Researcher: What surface does this minibinder cover on its target, the bacterial crossover junction endodeoxyribonuclease RuvC?

The target sequence is MDEVLIGIDPGLAATGYGVISVRGTAIVHRDHGVIRTSSSDATGKRLNILYKEISRLLDLYQPTGVGIEQLFFAKNVTSALPVAEARGVVLLCLEQRALLTQEFTPLEIKQSIVGVGRATKEQVQEMVKFLLGLTQKPKPDHAADALAAAICLYHRSKWHDLSNPRYH

The starting binder is HSHSHSHSHSELKEEAKRLKVLAEFLEARIKSLDEEYKKVKKKMKKKGASEEQKEEARDLHRHDRTHAKTLKAAIKAQERRIKEALQ

Modeller: Its two helices lie across a mostly helical surface. One part holds the target's hydrophobic V114, M127, F130 and L131 beside acidic E126, and another holds K158, W159, L162 and P165. All structures and binding outcomes here are computed, and none is measured.

Researcher: The first round is L71→M, in the binder's second helix, where leucine touches the target's F130 and L131. What happens?

Modeller: It is a predicted loss against the starting design, which remains the reference, our best so far. The variant has no reliable placement on the target. Branched leucine may fit this hydrophobic patch better than flexible methionine.

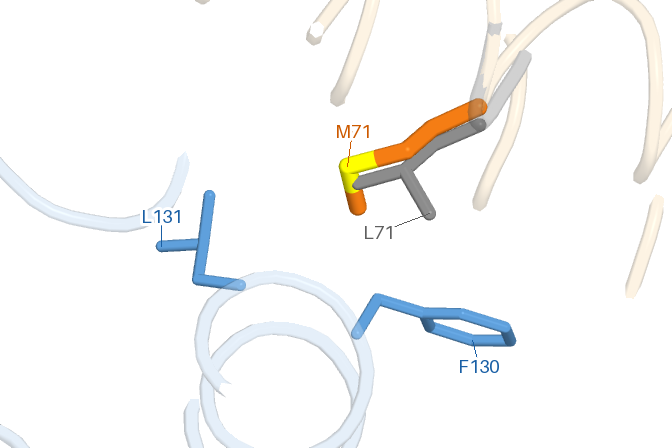
Binder mutation L71→M, with the old side chain gray, the new one orange, and target F130 and L131 blue. In every panel, a dashed line is a polar contact in that particular model; the discussion ignores those that don't recur across predictions.

Researcher: Next come S2→H and Q53→W. Binder S2 has no stable contact, while Q53, in the second helix, rests against target P165.

Modeller: Computed binding goes down sharply, and the binder's position becomes uncertain. Bulky tryptophan could be hard to accommodate, but the mutations' effects cannot be separated.

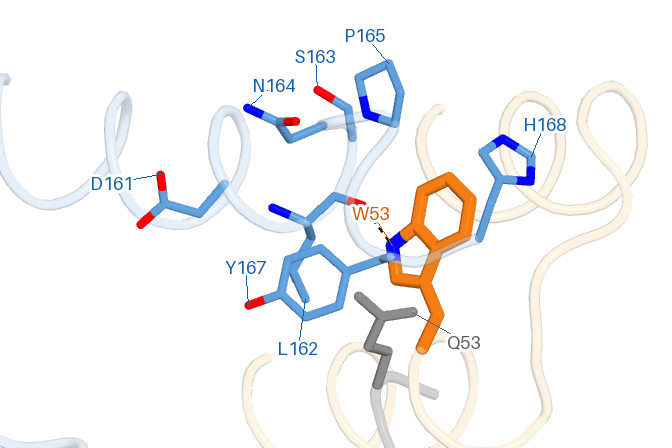
Q53→W with nearby target residues, including L162, P165 and Y167.

Researcher: What about E36→Q? This first-helix glutamate only grazes the target's W159.

Modeller: It is predicted to impair binding. Glutamine keeps roughly the same shape without the charge, but there is no trustworthy complex to show why that matters.

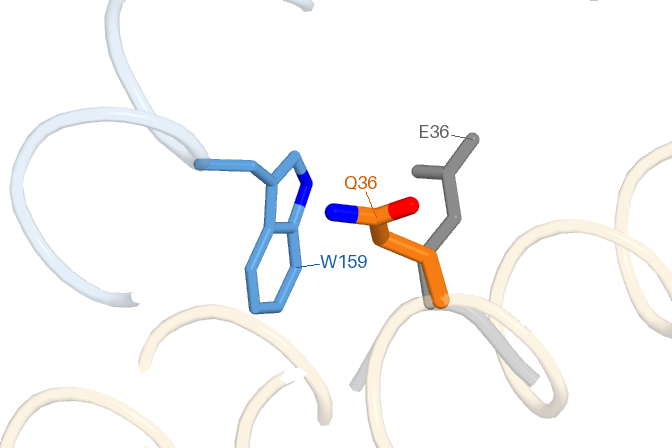
E36→Q beside target W159.

Researcher: And the same E36→Q together with E14→K, at a first-helix position with no lasting target contact?

Modeller: The pair is expected to reduce affinity, again without a clear binding arrangement. Both mutations make the binder more positive, though the contacts offer no explanation.

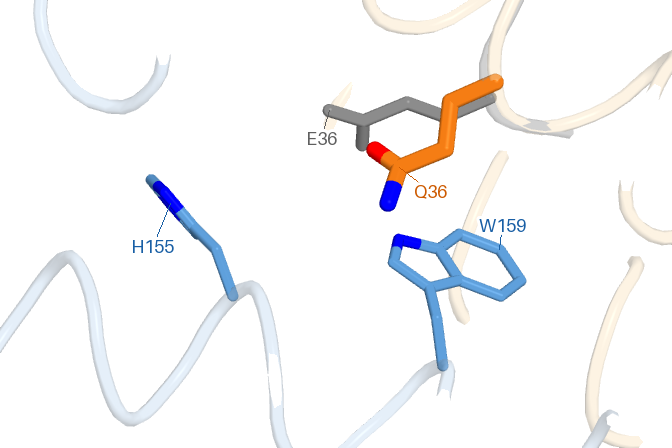
E36→Q with target H155 and W159.

Researcher: Now R29→I with L71→Y. R29, in the first helix, hydrogen-bonds to the target's S112 backbone and H155, and touches L131. Binder L71 meets target F130 and L131.

Modeller: That brings a large predicted loss, with no dependable placement. Isoleucine cannot make arginine's side-chain hydrogen bonds, and tyrosine may crowd the hydrophobic patch. Either or both could be responsible.

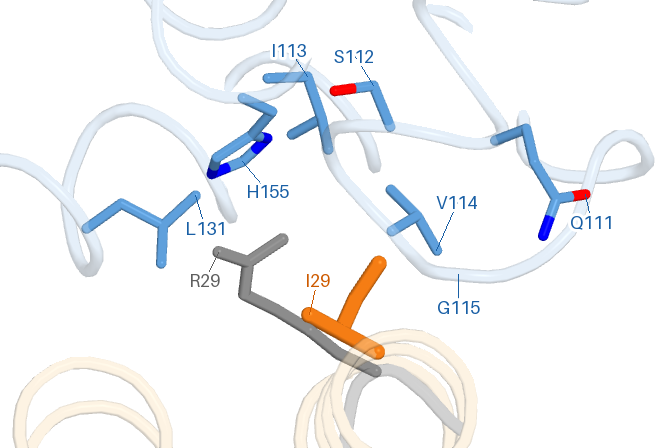
R29→I laid onto the reference pose, with target residues including S112, L131 and H155.

Researcher: How does E15→Y fare? That first-helix glutamate makes no consistent contact with the target.

Modeller: Computed binding falls steeply, and the complex is poorly defined. The contacts do not explain it, although exchanging a charged, helix-friendly residue for an aromatic one might disturb the binder itself.

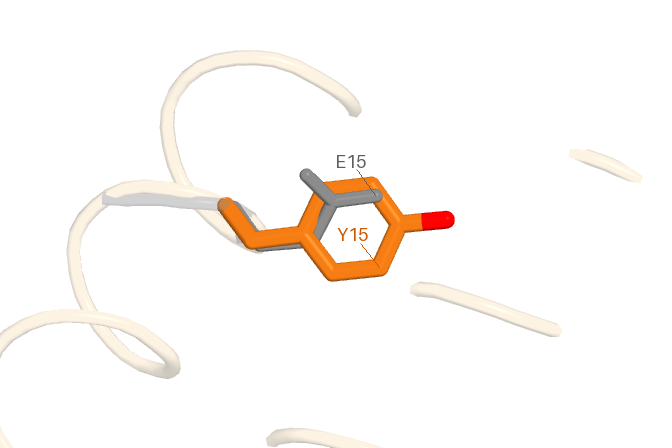
E15→Y laid onto the reference pose, with no target residue close enough to draw.

Researcher: E56→K reverses a charge in the second helix, where glutamate lies against target L162. Does that matter?

Modeller: Predicted binding is essentially unchanged, so the reference stays. Lysine also touches L162, suggesting that this contact uses the carbon stretch both side chains share.

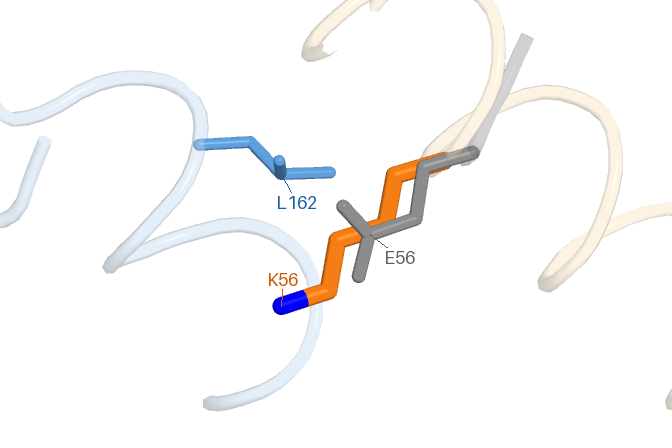
E56→K beside target L162.

Researcher: This round combines L26→Q and E36→Q in the first helix. The leucine contacts target M127, and the glutamate brushes target W159.

Modeller: It is a predicted gain, and both mutations enter the reference. Q26 keeps the M127 contact and adds a hydrogen bond to the target's V114 backbone, while Q36 settles against W159. Since E36→Q alone is a predicted loss, the new hydrogen bond is the likelier cause, though L26→Q is not tested alone.

Neighbouring contacts shift too. Binder L19 reaches target F130, binder L22 trades F130 for Q123, and binder F25 leaves A119 and Q123. Binder E15 also comes near the target's similarly charged E126.

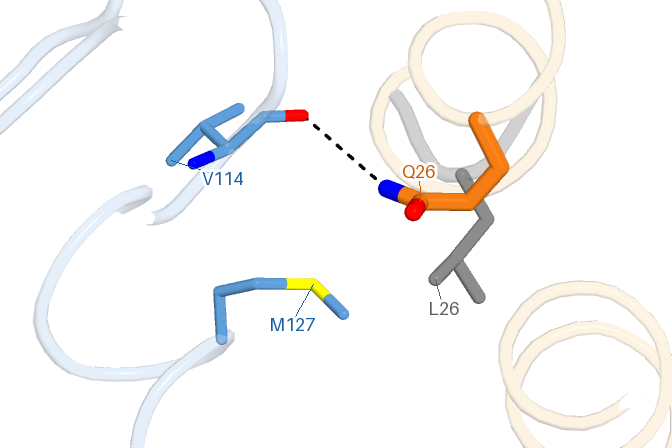
L26→Q with target V114 and M127.

Researcher: Then comes D64→H in the second helix. The aspartate forms a salt bridge with target K158 and a hydrogen bond with target W159.

Modeller: This is expected to reduce affinity greatly. No convincing arrangement emerges. Histidine is larger and mostly neutral, so it probably forfeits the charge pairing with K158.

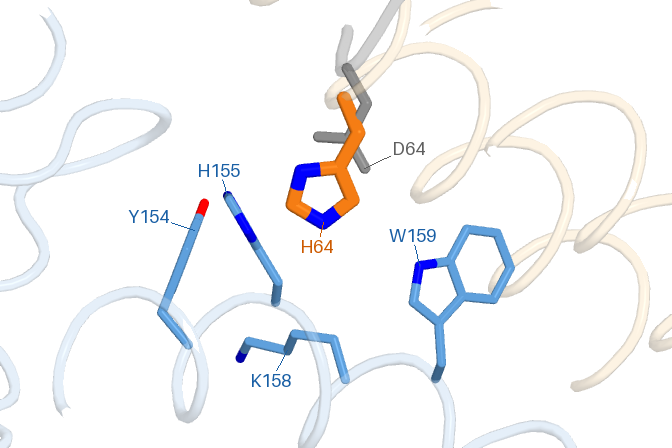
D64→H with target Y154, H155, K158 and W159.

Researcher: What of S50→T with Q53→W? S50, in the binder's loop, has no regular target partner, and Q53 now only skims target P165.

Modeller: Computed binding goes down. Neither new residue holds a target contact, and binder K47 loses its hydrogen bond to target N164. A shift around the loop may be the cause, arising from either mutation.

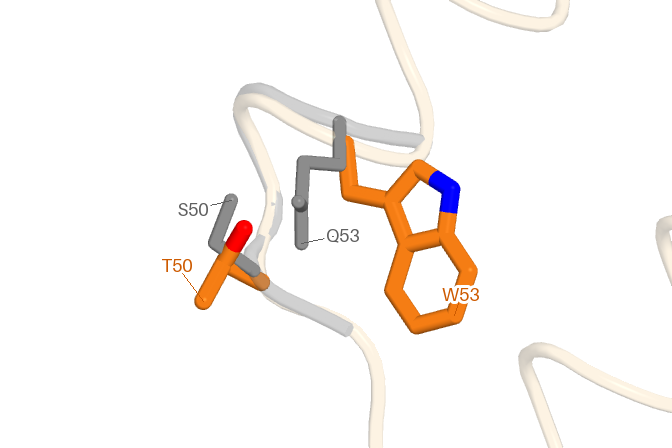
Q53→W and S50→T, with the old binder laid onto the new pose and no target residue close enough to draw.

Researcher: Next, F25→I and S50→L. The first-helix phenylalanine lies against target V114 and V116, while the loop serine has no stable contact.

Modeller: Together they are predicted to impair binding severely, leaving the placement unresolved. Isoleucine may not cover the two valines as the broad ring does, but the loop mutation could also contribute.

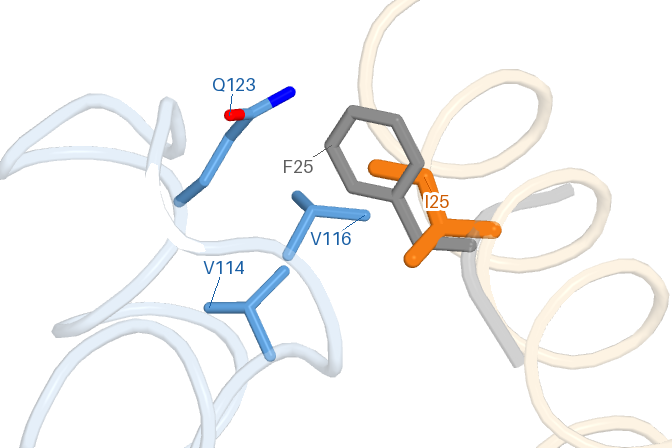
F25→I with target V114, V116 and Q123.

Researcher: And L22→Y with Q26→N? L22, in the first helix, touches target Q123 and E126. Q26 bonds to the target's V114 backbone and contacts M127.

Modeller: The predicted loss is large, and the new contacts are uncertain. Asparagine is one carbon shorter and may not reach that backbone, while tyrosine may be too bulky. This round cannot distinguish those explanations.

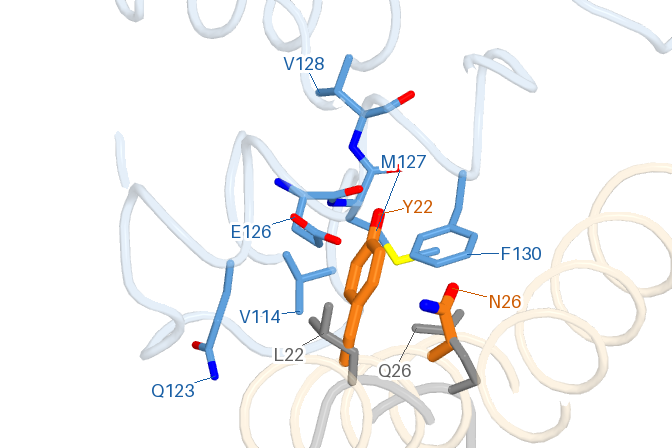
L22→Y and Q26→N laid onto the reference pose, with target residues including V114, Q123, E126 and M127.

Researcher: What does L22→I do, at that same site against target Q123 and E126?

Modeller: It is expected to enhance affinity and joins the reference. I22 keeps both contacts and adds target F130, while binder L19 gains target E126. Branching nearer the backbone may give a better fit, even though binder R18 now approaches another positive residue, target K137.

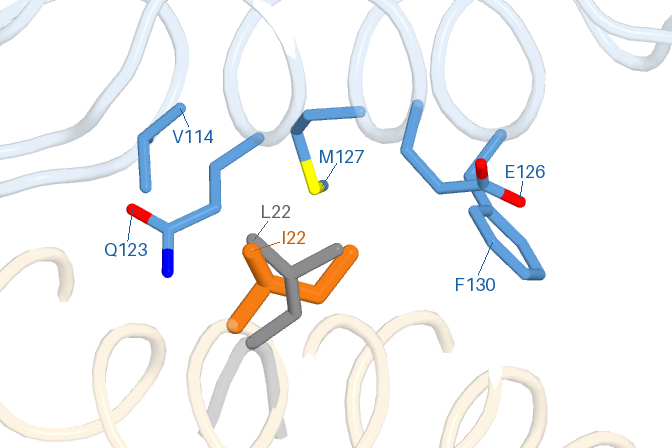
L22→I with target residues including Q123, E126 and F130.

Researcher: Now L33→D in the first helix and K83→L in the second. Neither original residue steadily engages the target.

Modeller: Computed binding goes up, and both are carried forward. The contacts do not account for this, since neither new residue engages the target and I22 loses its contact with target F130. An indirect effect on the binder's shape or charge is possible.

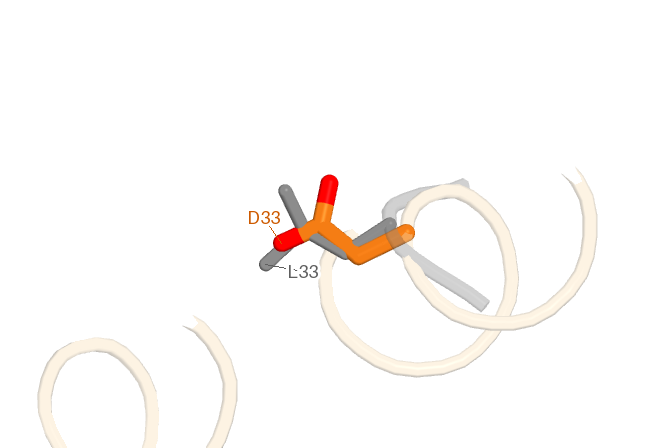
L33→D, with no target residue close enough to draw.

Researcher: How do S2→H and Q53→W fare on this reference? S2 still lacks a partner, and Q53 lightly brushes target L162.

Modeller: They give a predicted loss, so the reference stands. W53 does hydrogen-bond to the target's L162 backbone and touch L162, S163 and Y167, and binder R18 moves away from target K137. However, binder K47 loses target P165. The tryptophan may gain its contacts at a neighbour's expense, though an effect of H2 cannot be excluded.

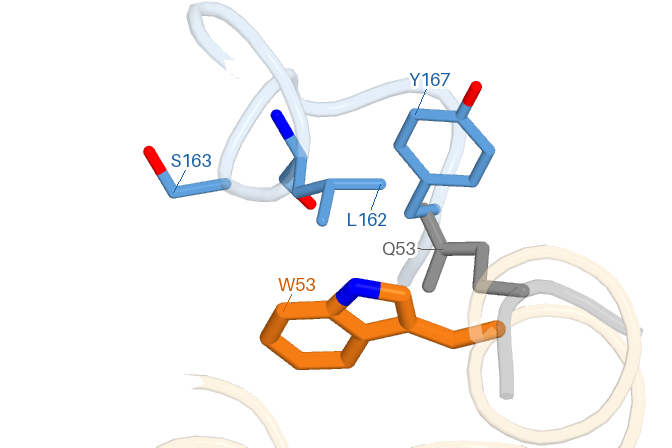
Q53→W with target L162, S163 and Y167.

Researcher: Which design comes out best overall?

Modeller: The one carrying L22→I, L26→Q, L33→D, E36→Q and K83→L. It shows a large predicted gain over the start, with a confidently modelled interface.

Its sequence is HSHSHSHSHSELKEEAKRLKVIAEFQEARIKSDDEQYKKVKKKMKKKGASEEQKEEARDLHRHDRTHAKTLKAAIKAQERRILEALQ

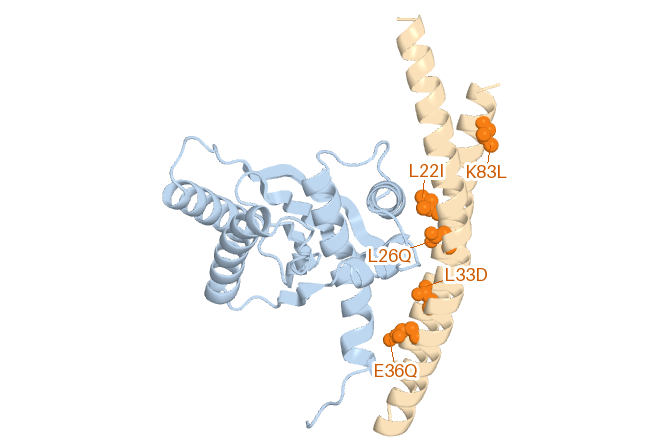
The whole final complex, with the target pale blue, the binder pale orange, and side chains that differ from the start as orange spheres.

Researcher: So what does this target want from a binder?

Modeller: The predictions favor hydrophobic cover with well-placed polar groups. Binder L19, L71 and I75 surround target F130, and aromatic F25 covers target V114 and V116. At binder position 22, isoleucine is preferred to leucine. Binder Y37, V40 and L60 gather around target W159.

For polar contacts, they favor glutamine at 26 and arginine at 29, both long enough to reach the target backbone from S112 to V114, and an acid at 64 facing target K158. Binder R18 also pairs with target E122 and E126, while position 56 tolerates either charge. Support for positions 25, 26 and 29 comes from paired mutations, and the roles of unmutated residues rest on modelled contacts alone.

The predictions argue against histidine at 64, methionine at 71 and tyrosine at 15. More tentatively, they disfavor smaller side chains at 25, 26 and 29, tyrosine at 22 or 71, and tryptophan at 53, even when it adds contacts.